# Reading a minibinder interface on the copper chaperone PCu(A)C

A tyrosine, with its broad ring and hydrogen-bonding hydroxyl, lay on a strand at the modelled binding site of the copper chaperone PCu(A)C. Around it, strands and loops offered nonpolar side chains, charges and exposed backbone to a helical minibinder of 89 residues. All structures and binding outcomes described here were predicted by computer, and none was measured.

Target sequence: MNKVQLAAGLLGFSALTLSGCGESAPTEEVAPEAVPGLSVTDGRMVLAAVEGNPAAVYFNLAYDGDRGLALNRVAVEGAEDATFHQYGEMDFQVEMMEMSPSPLKKGTKLEFKPGSQHVMATGVSPDLKPGGTTEVTLIVSGGDKLSFPVEILAAGDAR

Starting binder sequence: GRRRRMRRLQRAMRELARDARREARGSPYEPFLRILAKALDELAEDPEPSDEAVDSVISDFMAIMEKDPELRRRLGRRVLELFRARRAL

Predicted complex (target, then binder):
Amino acid sequence: MNKVQLAAGLLGFSALTLSGCGESAPTEEVAPEAVPGLSVTDGRMVLAAVEGNPAAVYFNLAYDGDRGLALNRVAVEGAEDATFHQYGEMDFQVEMMEMSPSPLKKGTKLEFKPGSQHVMATGVSPDLKPGGTTEVTLIVSGGDKLSFPVEILAAGDAR
Amino acid sequence: GRRRRMRRLQRAMRELARDARREARGSPYEPFLRILAKALDELAEDPEPSDEAVDSVISDFMAIMEKDPELRRRLGRRVLELFRARRAL
């Protein structure tokens, strides 16, 4: 036996932790996957080049669940507000237009990518810095949530 | 082809940078417009500019133009041309 047995881990470890060994960290939060069939990949957040301007969040979404849902809202940890947006053209200019809820049915794939639909985060905390991470939460119809991490990128270093 | 579309994108970036510098003189947004113009010049010299970096610059121009209708009138077409060139790529 190793140093673990020498450290009296045998005494307290073997007798009392048999039932609780797998749940020794109840205070650590793992992002819940509360929406069966919903998955997200390639999440990243790109900070604005001009301080105080909105940041953009991009990701790919796939849904293979049996229920028809709608993608209703989004939140970004460290931002005061977050909304789904897309580009449009109006009056011979580019416009940023808030999106209606996106339907999710079995086989749905949505790309939130540059030049297309994306998340716009406003009131971004200065604590969000390139090289760090933050958490994005999607809220679907019925109130269920899916959270995922995103890497934070500077505007010039995205990619 | 892709080479021709990339040259169109680069031209749109350079033209917007030039116009942004012109509009920066005497503008309350002068430091921001100069930052964005510099970013556009750097992107135009990049053989593979990041999609995210280009869209970040477009978004920053749009945020300024929402606050200043005169800048929107004077820069809006250039921003639209950049957006279209980016999407065509």

Each step edited the best design so far, called the reference, and was compared with it. Edited positions always belonged to the binder.

## The strand surface and the Val50 loop

Following the edit of methionine 62 to isoleucine, the binder was predicted to hold the target far more tightly. From helix 3, methionine had rested on target Tyr87, Val94, Glu95 and Met96, and isoleucine kept all but Glu95. Nearby, binder Val79 replaced Leu80 against target Val94. A stiffer, branched side chain probably filled this largely nonpolar patch with less loss of freedom. The variant became the reference.

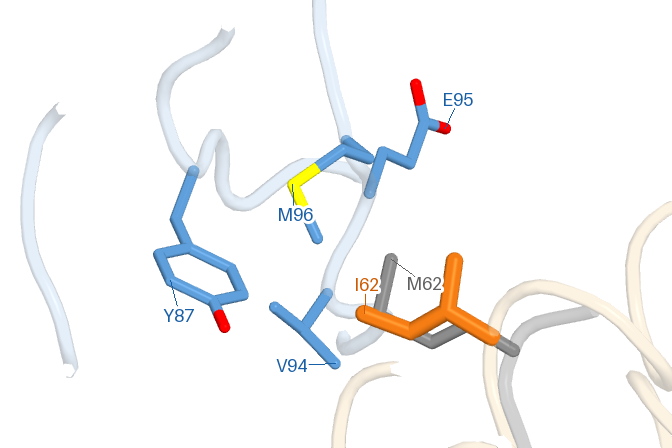
Methionine 62 to isoleucine, with the old side chain in gray, the new one in orange, and target Tyr87, Val94, Glu95 and Met96 in blue. In every panel, a dashed line is a polar contact in that particular model; only those that persist from model to model count as bonds in the text.

The phenylalanine 83 to tryptophan variant was set against the reference, and its predicted binding was inferior. On helix 4, phenylalanine had lain against target Tyr87 and Val94. Tryptophan kept both and reached Glu89, while binder Asp60 gained a backbone hydrogen bond to target Asn53. These added contacts did not explain the decline, though the larger ring may have fitted awkwardly. Phenylalanine stayed.

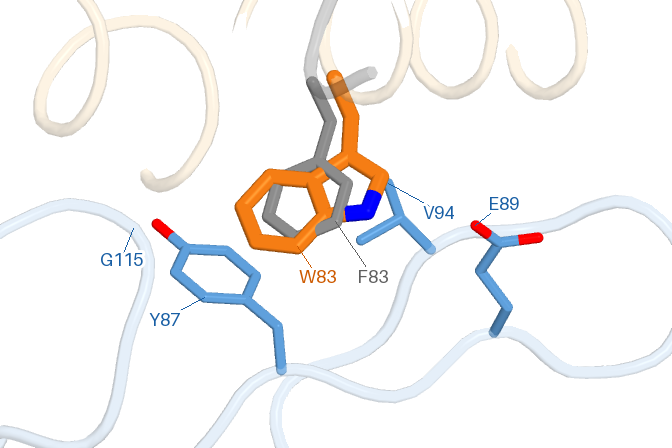
Phenylalanine 83 to tryptophan, beside target Tyr87, Glu89, Val94 and Gly115.

Introduced into helix 2, phenylalanine 32 to alanine was a large improvement for modelled binding. Both side chains touched Val50 in a target loop, so the partner was unchanged. One plausible reading was that the ring had crowded the loop, whereas a methyl group let the surfaces settle together. The edit was carried forward.

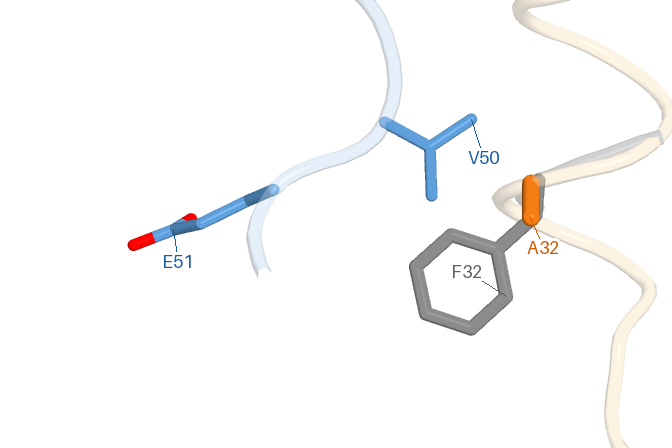
Phenylalanine 32 to alanine, beside target Val50 and Glu51.

After the edit of phenylalanine 83 to methionine, the binder was expected to bind far less tightly. In the current reference the ring met target Tyr87, Glu89 and Val94, and methionine did likewise. Binder Ile58 also reached target Tyr87, and binder Arg87 hydrogen-bonded to the backbone of target Gly115. With tryptophan also having fared worse, the result suggested that phenylalanine's particular size and flat shape mattered. The edit was dropped.

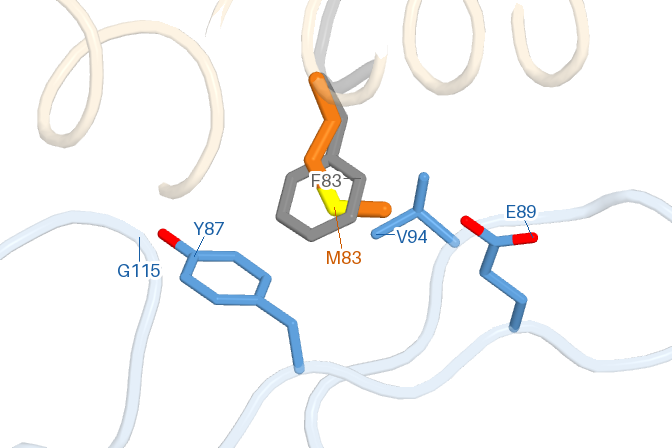
Phenylalanine 83 to methionine, with target Tyr87, Glu89, Val94 and Gly115.

Set against the reference, the aspartate 60 to lysine variant was far inferior in predicted binding. From helix 3, aspartate had hydrogen-bonded to target Asn53 and the backbone of Ala49 and Val50, while nestling against Val50 and Asn53. The lysine variant could not be placed reliably on the target, leaving its contacts unknown. A carboxylate can accept hydrogen bonds from backbone amides, and a long, positive lysine presumably could not take over that role. Aspartate was retained.

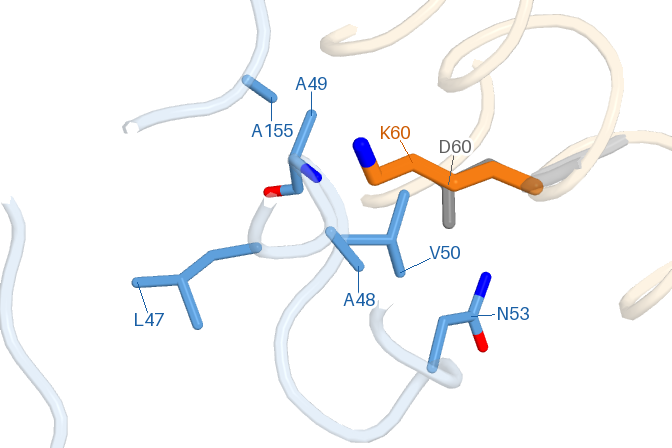
Aspartate 60 to lysine, laid onto the earlier design's pose, near target Ala48, Ala49, Val50 and Asn53.

## The target's tail and the polar contacts

In the loop before helix 3, serine 50 to lysine was a neutral change for computed binding. Serine had only grazed Ala158 and Arg159 at the target's C-terminus. Lysine lay more fully against both, and binder Ala63 met target Asn53. Extra contact with a potentially mobile chain end seemed to be worth little, and the reference stood.

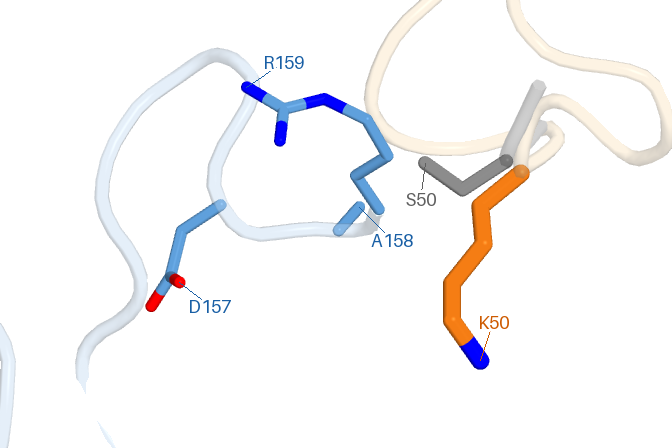
Serine 50 to lysine, near target Asp157, Ala158 and Arg159.

Following the edit of aspartate 55 to glutamate, the binder was predicted to bind less tightly. This helix 3 aspartate had hydrogen-bonded to target Tyr58, Tyr87 and the Gly115 backbone, and leaned on Tyr87 and Pro114. Glutamate preserved everything except the bond to Tyr58, while binder Ser56 gained contact with target Ala155. Since the charge was unchanged, the extra methylene probably pushed the carboxylate out of position between the tyrosines. Aspartate stayed.

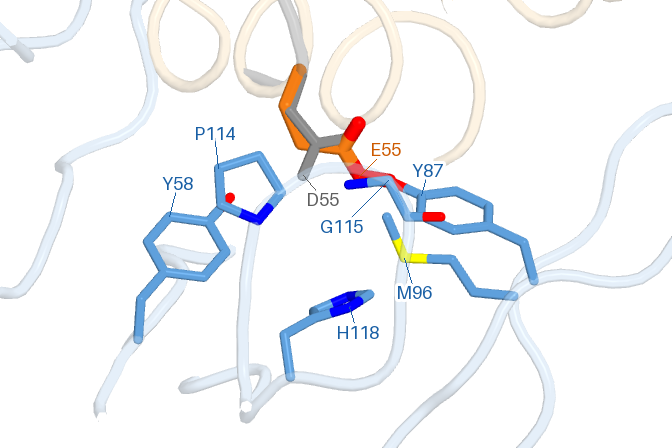
Aspartate 55 to glutamate, among target Tyr58, Tyr87, Pro114 and Gly115.

When the serine 50 to asparagine variant was compared with the reference, its modelled binding was inferior. Asparagine settled on target Ala158 but lacked serine's faint contact with Arg159. So small a difference gave no clear explanation, and the edit was discarded.

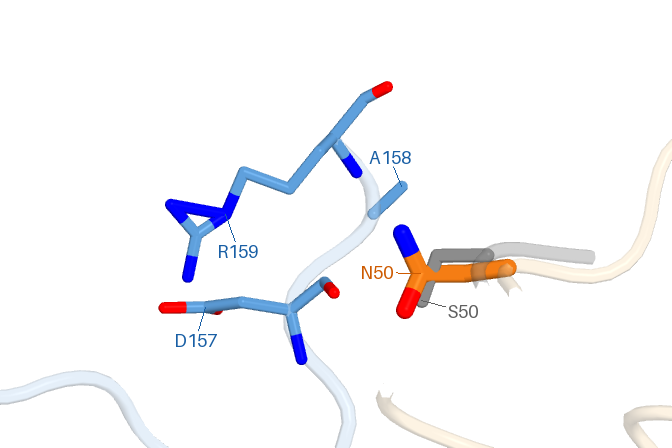
Serine 50 to asparagine, near target Asp157, Ala158 and Arg159.

Introduced into helix 4, arginine 84 to lysine made no appreciable difference to predicted binding. Either residue formed a salt bridge with target Glu89, and binder Leu80 regained contact with target Val94 in the variant. The two positive groups appeared interchangeable here, and the reference kept arginine.

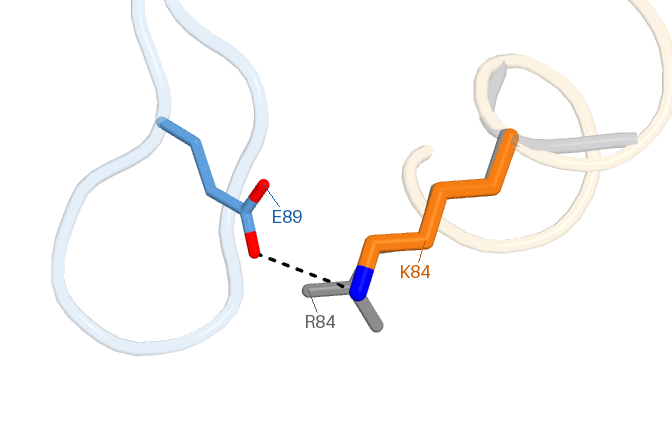
Arginine 84 to lysine, opposite target Glu89.

## The proline-bearing loops and the rim

With alanine 63 changed to valine and arginine 86 to phenylalanine, the binder was expected to bind more tightly. On helix 3, alanine had scarcely reached target Asn53 and Pro54, whereas valine sat against both. On helix 4, arginine had lacked a stable partner, whereas phenylalanine covered target Pro114 and Gly115. Binder Ser59 also met target Met96, and binder Arg87 touched target Gly115 and hydrogen-bonded to its backbone.

Proline rings offer good surfaces for nonpolar side chains, so either edit could have helped, but neither was tested alone. Both entered the reference.

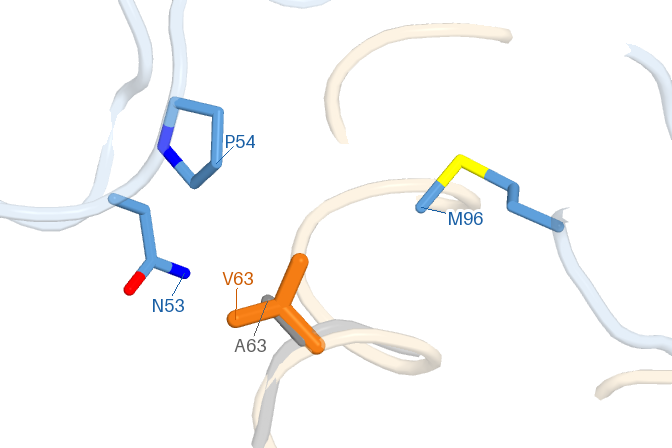
Alanine 63 to valine, beside target Asn53, Pro54 and Met96.

The serine 50 to alanine variant was set against this new reference, and its predicted binding was indistinguishable. Alanine rested on target Arg159, which serine had merely brushed. The serine hydroxyl therefore seemed dispensable, but removing it offered no advantage, and the edit was not kept.

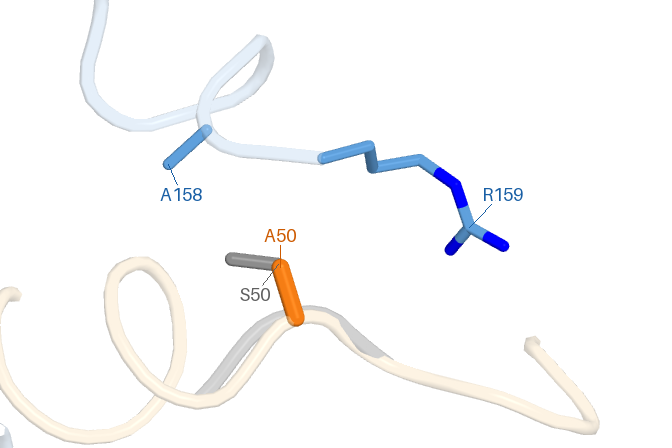
Serine 50 to alanine, near target Ala158 and Arg159.

Introduced together into helix 4, arginine 72 to leucine and leucine 80 to tyrosine were neutral for modelled binding. Leucine 72 stayed against target Gln93 but lost arginine's salt bridge to Glu95. Tyrosine 80 touched target Glu89, Phe92 and Gln93, as leucine had. Elsewhere, binder Ser59 parted from target Met96, and binder Val79 from target Val94. This step alone could not distinguish two harmless edits from opposing effects, and neither was adopted.

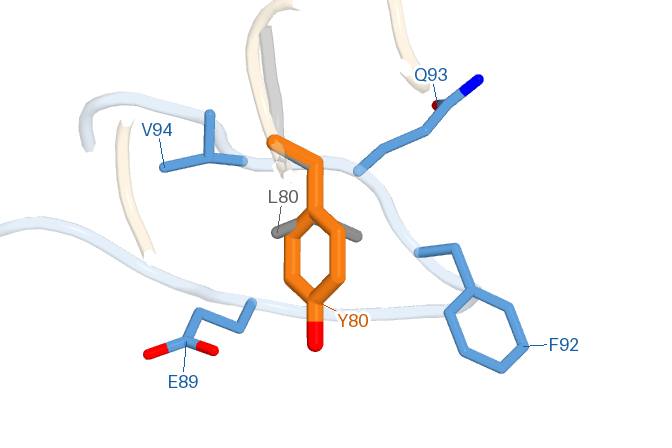
Leucine 80 to tyrosine, with target Glu89, Phe92, Gln93 and Val94.

## Around target Asn53, Glu95 and Val50

Following the edits of aspartate 51 to isoleucine and aspartate 60 to methionine, both in helix 3, the binder was predicted to bind far less tightly. Position 51 touched target Pro114 before and after. Methionine 60 lay against target Ala48 and Asn53 but made none of aspartate's hydrogen bonds. Binder Ile35 also lost target Ala49, and binder Val63 lost target Asn53. The missing hydrogen bonds were a likely cause, although a cost at position 51 could not be excluded. The reference was unchanged.

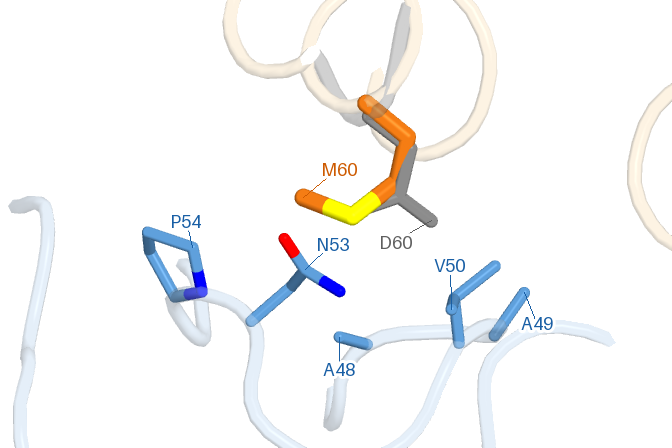
Aspartate 60 to methionine, beside target Ala48, Ala49, Val50 and Asn53.

A variant combining aspartate 60 to tyrosine with glutamate 66 to tyrosine was weighed against the reference, and its computed binding was far inferior. Tyrosine 60 hydrogen-bonded to the backbone of target Leu47, Ala48 and Ala49 and touched Ala48, Ala49 and Asn53, but gave up the bonds to Val50 and Asn53. Further along helix 3, glutamate 66 had skimmed target Met96, and its replacement found no lasting partner. Binder Ile35 and Val63 again lost target Ala49 and Asn53, respectively.

Neither edit was isolated, and neither was kept. Still, every replacement at position 60 was consistent with this loop preferring a short carboxylate.

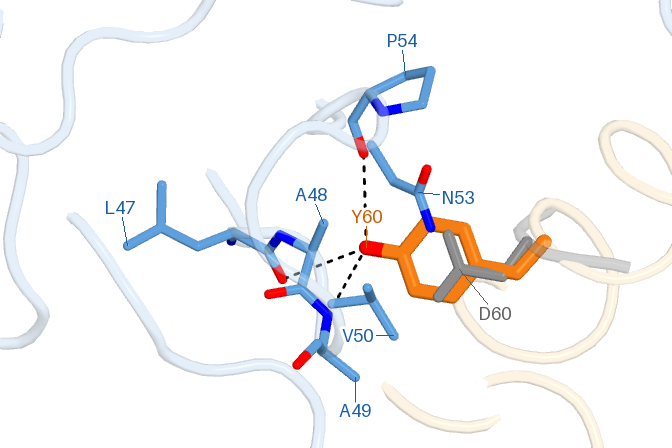
Aspartate 60 to tyrosine, beside target Leu47, Ala48, Ala49, Val50 and Asn53.

Introduced alone, arginine 72 to leucine was a neutral change for predicted binding. Contact with target Gln93 again survived while the salt bridge to Glu95 disappeared. The bridge apparently contributed little net benefit, as often happens when water competes for charged groups. This also suggested that tyrosine 80 had been roughly neutral in the earlier pair. Arginine remained.

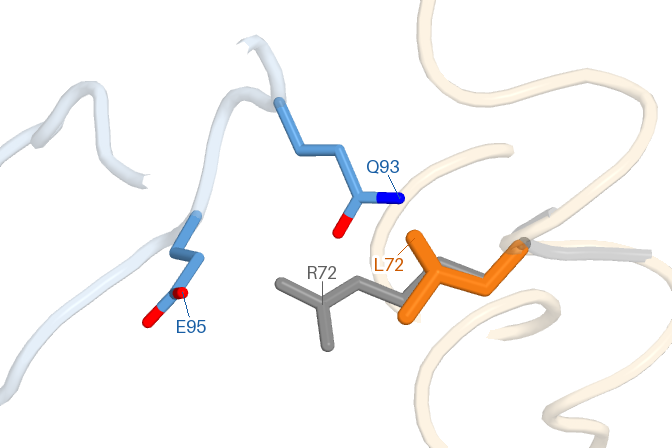
Arginine 72 to leucine, opposite target Gln93 and Glu95.

After the edit of leucine 36 to isoleucine, the binder was expected to bind about as tightly as the reference. Both isomers reached from helix 2 to target Val50, so this contact seemed tolerant of a shift in branching. Leucine was retained.

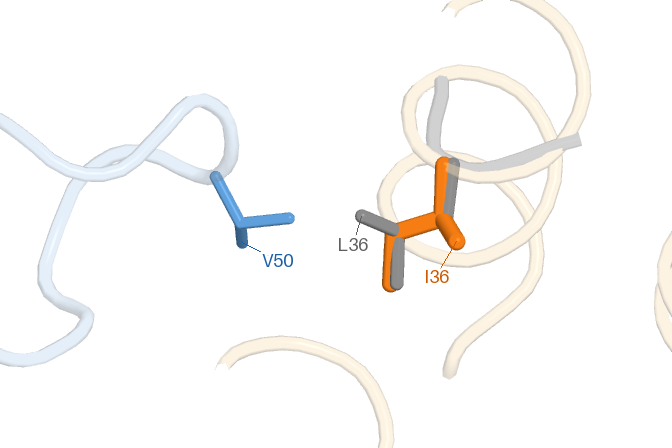
Leucine 36 to isoleucine, beside target Val50.

## The whole interface

The best design overall carried phenylalanine 32 to alanine, methionine 62 to isoleucine, alanine 63 to valine and arginine 86 to phenylalanine. Its predicted binding was far better than that of the starting binder, and its interface was modelled with confidence.

Final binder sequence: GRRRRMRRLQRAMRELARDARREARGSPYEPALRILAKALDELAEDPEPSDEAVDSVISDFIVIMEKDPELRRRLGRRVLELFRAFRAL

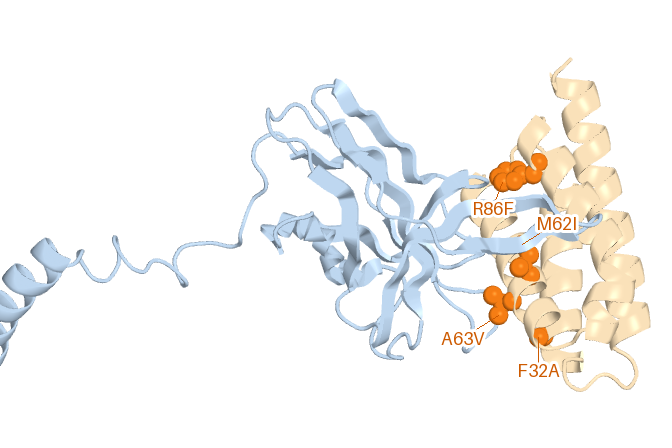
The final complex, with the target in pale blue, the binder in pale orange, and side chains that differ from the start as orange spheres.

The predictions favored short carboxylates at binder positions 55 and 60, the former linking target Tyr58, Tyr87 and Gly115, and the latter holding the loop at Ala49, Val50 and Asn53. Over target Tyr87 and Val94, they favored nonpolar side chains of particular shapes: isoleucine at binder position 62 and phenylalanine at 83. They also preferred a small residue at position 32 and, as a pair, valine 63 and phenylalanine 86 against the target's prolines.

Binder positions 36, 72, 80 and 84 tolerated the replacements tried, and position 50 accepted lysine or alanine, though not asparagine. The main choices to avoid, on these predictions, were a bulky ring at 32, a longer acid at 55, replacement of aspartate 60, methionine at 62, and methionine or tryptophan at 83. Side chains that suited the local shape and hydrogen-bond geometry appeared to matter more than simply touching more of the target.